# Editing a nanobody against an Arabidopsis TFIIS N-terminal domain protein

The target, a TFIIS N-terminal domain-containing protein from Arabidopsis: MQKQEFLELFKAAQRAAKYASDENSPEVSRCIQFVKRLKEAPASLDCDVVVNTNSIGNGIRFLRDHKNPLIRSEAELLSDLWLKYLYATGRKQKSTDSV

The starting nanobody: QVQLQESGGGLVQAGGSLRLSCAASGTVYNILVMGWYRQAPGKEREFVATITRSGRTSYADSVKGRFTISRDNAKNTVYLQMNSLKPEDTAVYYCAVLEESPGSSTRLLAYWGQGTQVTVSS

Predicted starting complex, target first:
Amino acid sequence: MQKQEFLELFKAAQRAAKYASDENSPEVSRCIQFVKRLKEAPASLDCDVVVNTNSIGNGIRFLRDHKNPLIRSEAELLSDLWLKYLYATGRKQKSTDSV
Amino acid sequence: QVQLQESGGGLVQAGGSLRLSCAASGTVYNILVMGWYRQAPGKEREFVATITRSGRTSYADSVKGRFTISRDNAKNTVYLQMNSLKPEDTAVYYCAVLEESPGSSTRLLAYWGQGTQVTVSS
């Protein structure tokens, strides 16, 4: 999966979620399918693109705060996976003692 | 900025217990995931445990049943209760946090601490 495909899938998930309700529907299923595909992205995908990118930050907040509980759950799983990838790849922002 | 302060490491005999703590301070907005990883000398970093804001936990197979992660969202603090410790658990343990910034232009920010040493003697 390339960076541009990742960003397009993430936008598609948000579009599906925009029209989704708190009930099961084609839009909910489509959103969840897109989020599941994003979770299949290789750990070598540049995690700096995921972290520090406004479109990713705004999008995951929208999904995580969604009225549909299945969409919220998948967004939490995606966020958990991103933290694990940051550790596995060694790419991270280290907490510092500011001088 | 977020500062992470680990504590609770030390020397313990095999079979013993330790409780690690990590407090996030500074400009903290909304922490999505907190977790622990570890690194022994000459080895790669190893995932240990994570906990999401809603309380969902995940553990490495090597620590399941012995370690318990918990968090206090009001204090922005994550804990790792380590029981039945083995010499193989000897490592530097690092706290890690994934947070989102406030406002209409949200960013995801990742932080990790300086680490706390855990040494398990046989």

The site is largely helical. The nanobody's CDR3 lies across target N54, G57, N58 and R61 and reaches toward W82, L83 and L86, while CDR2 faces the target's acidic E76 and D80. Residues are numbered sequentially along each chain, not by an antibody scheme.

Every structure and binding outcome here is computed, and none is measured. Each mutant is built on the best design so far, called the reference, and compared with it.

## CDR3 and its contacts with the helices

The first mutant is G103R+L108V. The backbone of G103 hydrogen-bonds to target R61, and L108 rests against target G57, I60 and W82. Predicted binding is reduced, and the model finds no reliable arrangement for the complex. Arginine may be repelled by R61, or valine may be too short to fill the leucine's place.

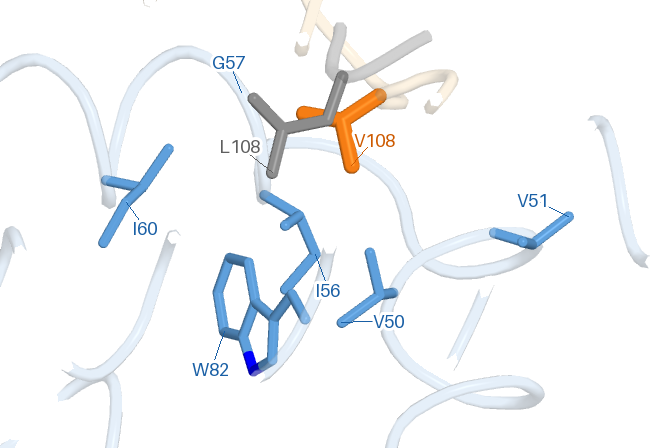
L108V near target G57, I60 and W82, with the old side chain gray, the new one orange and target residues blue. Throughout, dashed lines are the polar contacts of just the one model drawn; a bond that most other predictions lack is treated as absent in the text.

In E100Q+A110N, the glutamate being replaced lies against target R61 and forms a salt bridge with R64. A110 touches target L86 and pairs backbones with Q93. The mutant is predicted to bind far more weakly, with no dependable pose. Glutamine gives up a charge beside the arginines, and asparagine brings a polar group to a leucine, so either could be responsible.

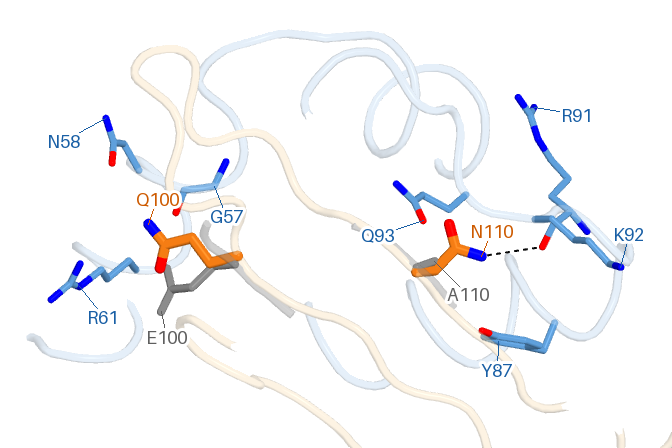
E100Q+A110N, with target R61, Y87 and Q93.

## CDR2 and the acidic patch

T52R+R56W+A110N pairs that same asparagine with changes in CDR2. T52 only grazes target E76, while R56 hydrogen-bonds to target S73 and leans on L77. The combination is predicted to be very damaging, and its placement is uncertain. Both new CDR2 side chains may be too bulky, although A110N is also a suspect after appearing in the previous mutant.

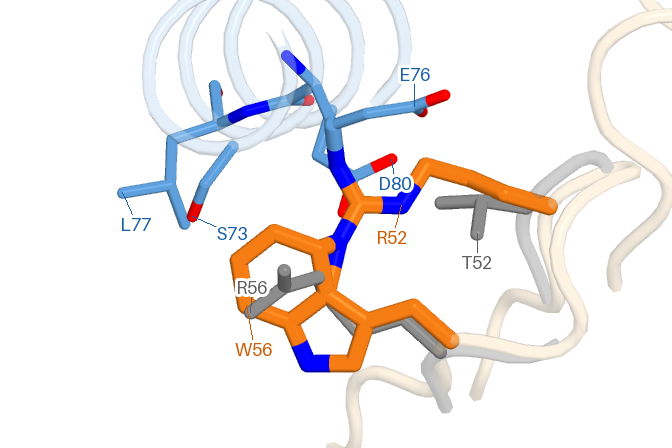
T52R and R56W beside target S73, E76, L77 and D80.

Next comes T50Y+V97I+E100G. Nanobody T50 hydrogen-bonds to target D80, V97 brushes target L83, and E100 holds its salt bridge. These edits are expected to reduce affinity sharply, and no convincing complex emerges. Tyrosine may not fit where threonine meets D80, and glycine removes the E100 charge altogether.

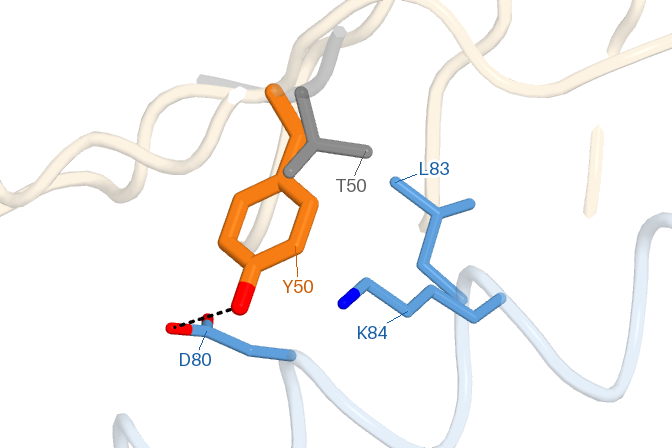
T50Y near target D80, L83 and K84.

T52H+T106I revisits the light contact between T52 and target E76. It also replaces T106, which sits on target G57 and N58 and hydrogen-bonds to N58 and R61. Predicted binding is improved, making this the new reference. H52 hydrogen-bonds to target D80 and the backbone of E76. I106 keeps the backbone bond to N58 and trades its side-chain bonds for packing against R61, while L98 eases away from target S79. The imidazole's reach and the added hydrophobic surface are both plausible gains.

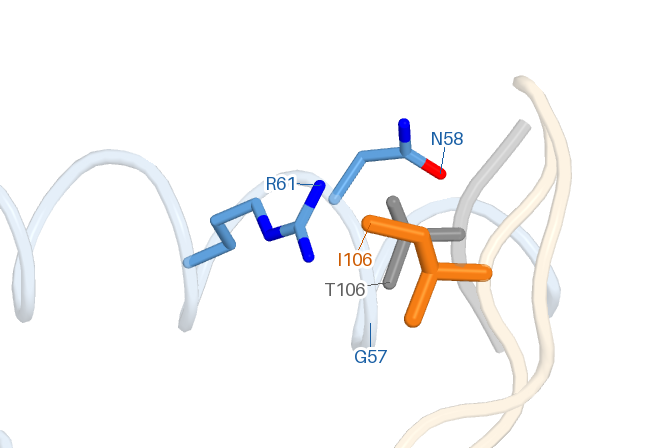
T106I against target G57, N58 and R61.

H52K+R56H+S58F alters the CDR2 face broadly. In the reference, H52 bonds to target E76 and D80, R56 bonds to S73 and forms a salt bridge with E76, and nanobody S58 bonds to D80. The mutant is predicted to bind much more weakly and lacks a trustworthy pose. Lysine's charge might suit these acids, but histidine probably cannot replace the R56 salt bridge, and phenylalanine offers D80 no hydrogen bond.

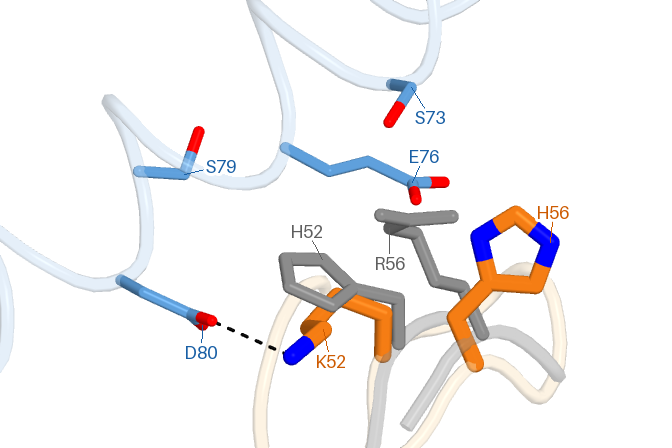
H52K and R56H near target S73, E76 and D80.

## Loop positions around target R61, D80 and L83

E100P+S105W returns to CDR3, where E100 now forms salt bridges with target R61 and R64, and S105 skims target N54 and N58. Predicted binding is greatly reduced, with no clear docking geometry. Proline removes the charge and restricts the backbone, a likely cost, though the tryptophan's share is unknown.

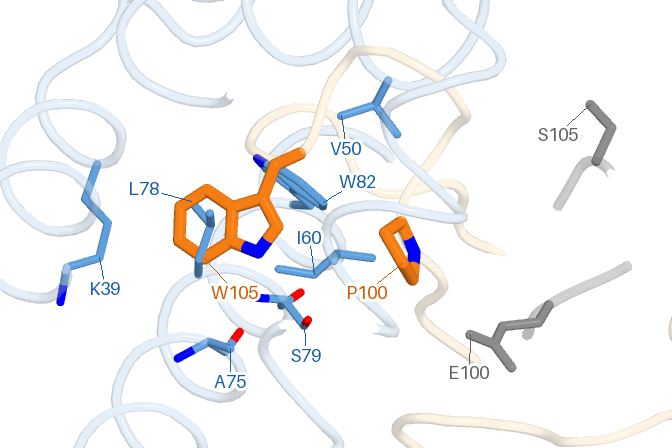
E100P+S105W laid onto the reference pose, with target V50, I60, S79 and W82.

In V33Q+L98F+S105I, V33 starts out against target L83, L98 lightly touches target S79, L83 and L86, and S105 is near target N54. The set is predicted to be tolerated, with about the same binding, and the reference stays. Q33 bonds to target D80, F98 packs against W82, L83 and L86, and I105 meets N54. However, the bonds from T50 to D80 and from H52 to the E76 backbone disappear, so gains and losses may cancel.

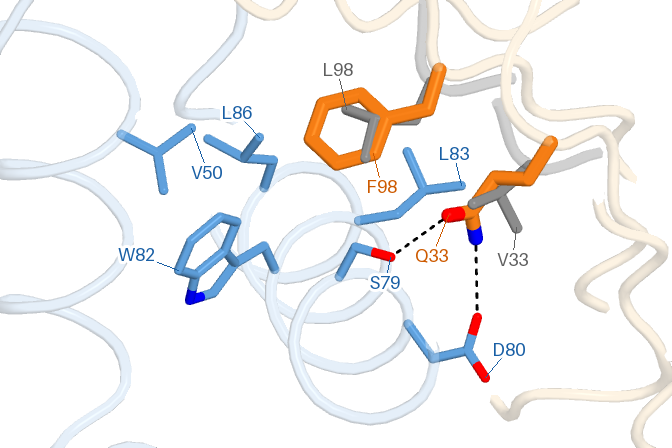
V33Q and L98F among target D80, W82, L83 and L86.

S54D+A96V changes a serine that hydrogen-bonds to target E76 and an alanine that sits against target L83. The pair is predicted to be very harmful, leaving the complex poorly defined. Aspartate would put negative charge beside E76, and valine may crowd L83.

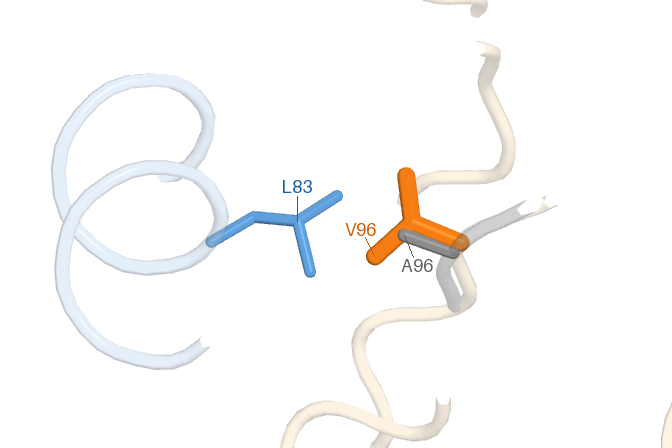
A96V laid onto the reference pose beside target L83.

With H52Y+L109T, the contacts in play are those of H52 with target E76 and D80, and L109 with target Q93. Predicted binding falls steeply, and no pose is well supported. Tyrosine may be too long for the space H52 occupies, while threonine offers Q93 less surface than leucine.

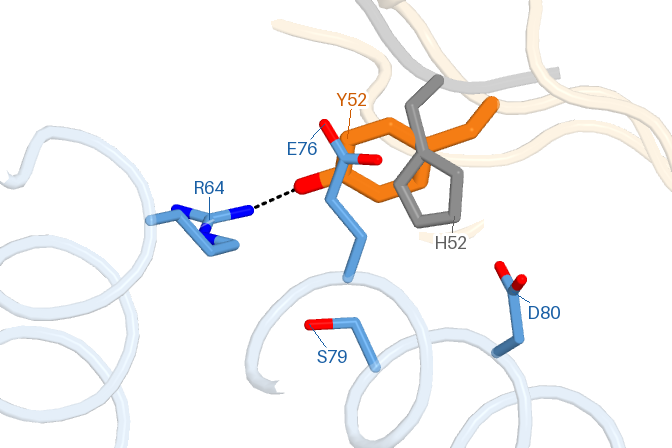
H52Y near target R64, E76 and D80.

H52T+S58N+S104V restores the original threonine at the position facing target E76 and D80. It also replaces nanobody S58, bonded to target D80, and S104, whose backbone bonds to target N58. Predicted binding is essentially unchanged, so the reference is kept. T52 rests on E76, and both new residues at 58 and 104 preserve the old bonds. L98 regains target S79, while E100 loses its bridge to R64. The histidine seems dispensable here, unless the other edits compensate.

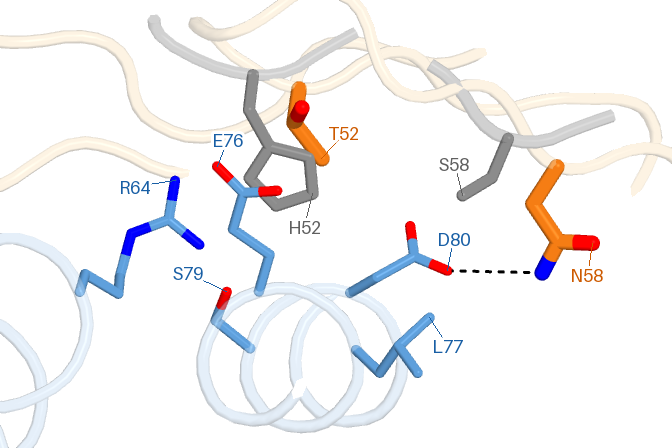
H52T and S58N near target E76, L77 and D80.

V33F+L98I addresses target L83 through V33, which packs against it, and L98, which only brushes it. The edits are expected to reduce affinity severely, and the model cannot place the nanobody with confidence. A rigid ring at 33 may crowd a spot that accepted flexible glutamine, or isoleucine's branching may fit poorly at 98.

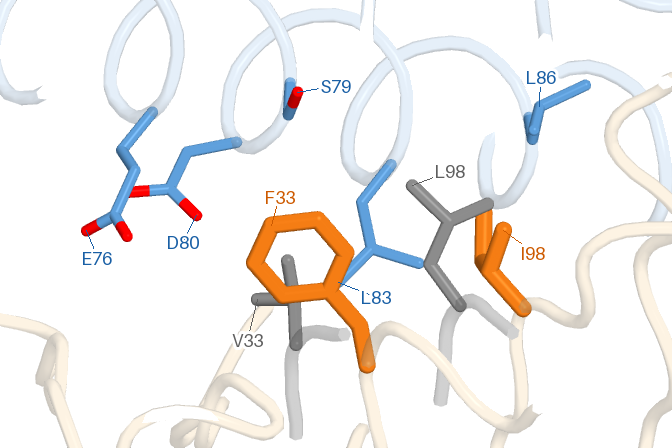
V33F+L98I near target S79, D80, L83 and L86.

L32T+A110L swaps the leucine lying along target R64 and the alanine touching target L86. Much weaker binding is predicted, without a reliable structure. Threonine would cover less of R64. Together with the A110N mutants, the result also suggests that 110 has little room, although it is never edited alone.

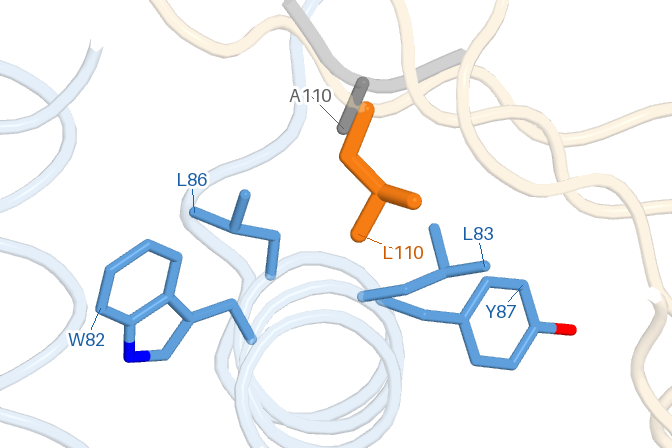
A110L laid onto the reference pose, with target W82, L83, L86 and Y87.

R56V+L98F replaces the arginine that engages target S73 and E76, along with the leucine loosely touching target L83. This is predicted to be highly damaging, and the pose is unresolved. Since L98F appeared in a tolerated mutant, suspicion falls mainly on valine, which cannot form a salt bridge with E76.

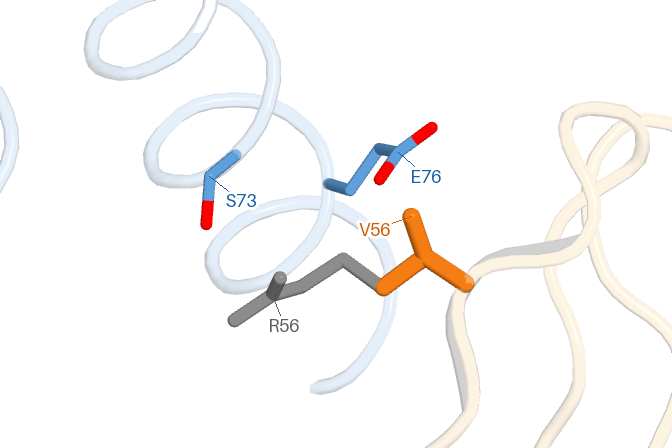
R56V laid onto the reference pose beside target S73 and E76.

A96L+E100D enlarges the alanine against target L83 and shortens the glutamate that bridges to target R61 and R64. Predicted binding is strongly reduced, again with no credible pose. Aspartate keeps the charge but may lack the reach, and leucine, like valine before it, may be too large at 96.

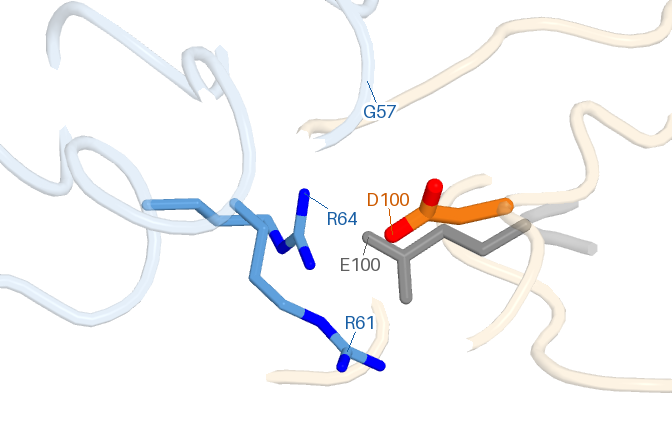
E100D laid onto the reference pose near target G57, R61 and R64.

## The CDR3 tip and the edge of CDR2

I106L+R107L changes I106, which covers target G57, N58 and R61, and R107, which grazes target N54. The mutant is predicted to bind far more weakly. L106 still touches N58 and R61 but loses G57 and the backbone bond to N58, while L107 packs on N54. The bonds from S104 to target N58 and from E100 to R64 also go, despite new bonds from L32 to target R64 and R45 to Y87. The loop tip probably sits less snugly on the helix.

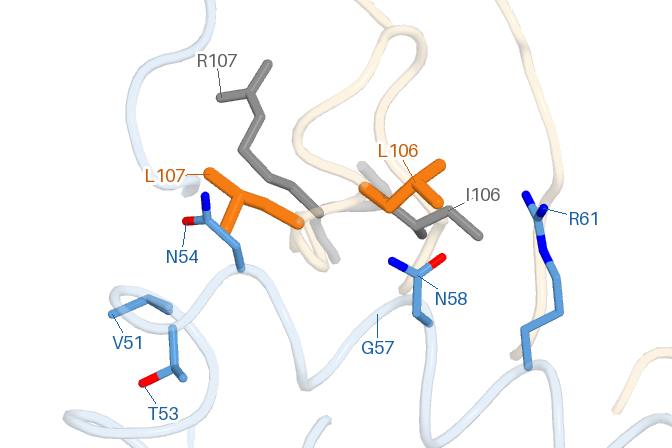
I106L+R107L along target N54, G57, N58 and R61.

In S58P+E99M, the serine hydrogen-bonds to target D80, while the glutamate has no consistent target contact. The pair is expected to enhance affinity and becomes the reference. P58 only brushes D80, and M99 makes no steady contact. Elsewhere, H52 and the L32 backbone bond to target R64, and Y37 meets L83. The links from H52 to the E76 backbone, R56 to S73 and E100 to R64 are lost. The edited residues' contacts do not explain the gain, which may reflect a subtle reseating of the nanobody.

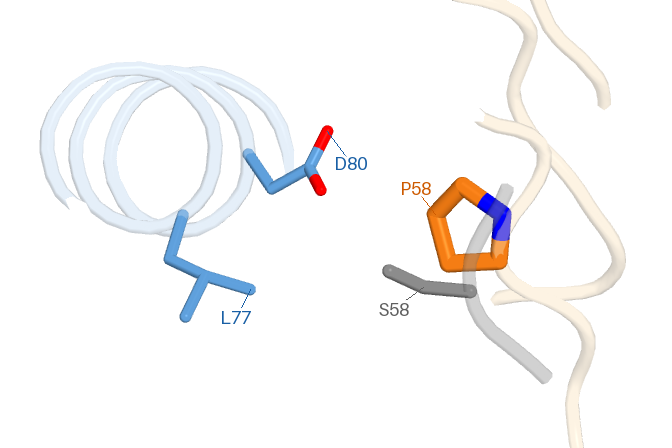
S58P beside target L77 and D80.

P58D+I106A replaces that proline near target D80 and the isoleucine covering target G57, N58 and R61. It is predicted to be very harmful. D58 puts a like charge beside D80, and A106 gives up the packing, making only a backbone bond to G57. R56 also loses its salt bridge with target E76. Repulsion and lost surface may both contribute.

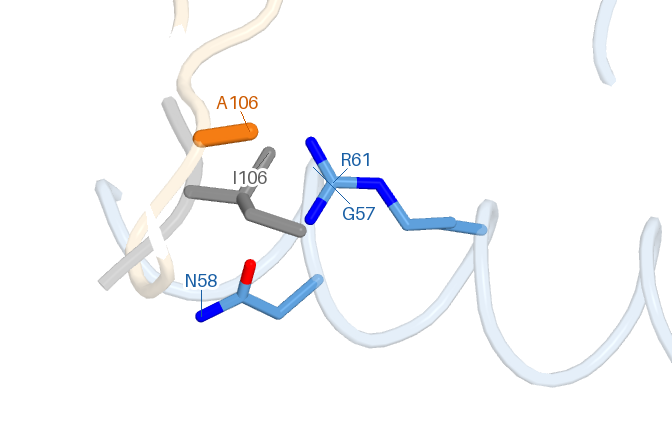
I106A near target G57, N58 and R61.

S101R+S105Y+I106F changes S101, which has no steady contact, S105, which skims target N54 and N58, and I106 on the same helix. This mutant is predicted to bind more tightly and becomes the reference. Y105 packs against N54, F106 covers target G57 and R61 while keeping the backbone bond to N58, and R101 just reaches target D97. W112 gains a bond to the target L83 backbone. On the other hand, R53 nears the like-charged target R61, L32 loses its packing on R64, and S104 loses its bond to N58. The rings probably cover the helix better, since glycine leaves room for a flat side chain, but no edit is isolated.

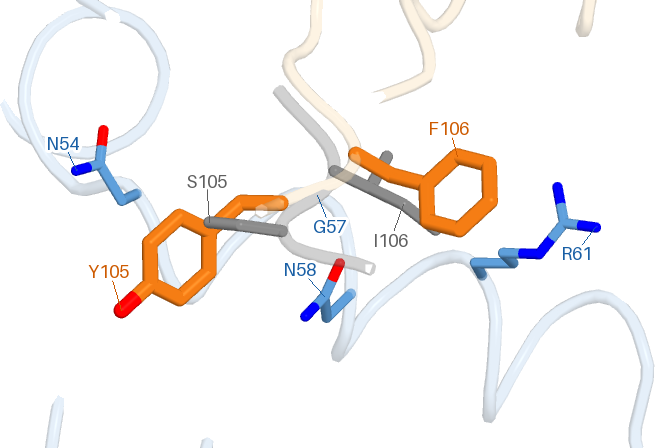
S105Y and I106F against target N54, G57, N58 and R61.

## The whole interface

That mutant is the best overall, carrying T52H+S58P+E99M+S101R+S105Y+T106F relative to the start. It is predicted to bind far more tightly than the starting nanobody, though the modelled interface is only moderately confident.

Its sequence: QVQLQESGGGLVQAGGSLRLSCAASGTVYNILVMGWYRQAPGKEREFVATIHRSGRTPYADSVKGRFTISRDNAKNTVYLQMNSLKPEDTAVYYCAVLMERPGSYFRLLAYWGQGTQVTVSS

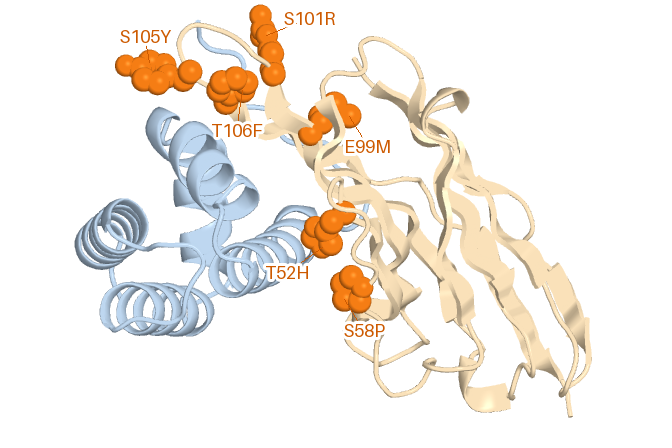
The final complex, with the target pale blue, the nanobody pale orange and side chains that differ from the start as orange spheres.

Because edits always come in groups, advice on single positions is inference. On the target's N54 to R61 stretch, the predictions favor aromatic residues at nanobody 105 and 106, with the backbone of 106 bonded to target N58. Isoleucine also serves at 106, whereas mutants with leucine or alanine fare badly. Glutamate at 100 is favored as a partner for target R61.

At target E76 and D80, the predictions favor hydrogen-bonding groups: nanobody T50, histidine or threonine at 52, S54 and the positively charged R56. Proline suits position 58, and serine or asparagine is accommodated.

Around target W82, L83, L86 and Y87, they favor hydrophobic contact from nanobody L98, L108 and framework residues Y37 and W112, with small alanines at 96 and 110. The changes to avoid are acids at nanobody 54 or 58, long side chains at 52, enlargement of those alanines, and the loss of R56 or E100.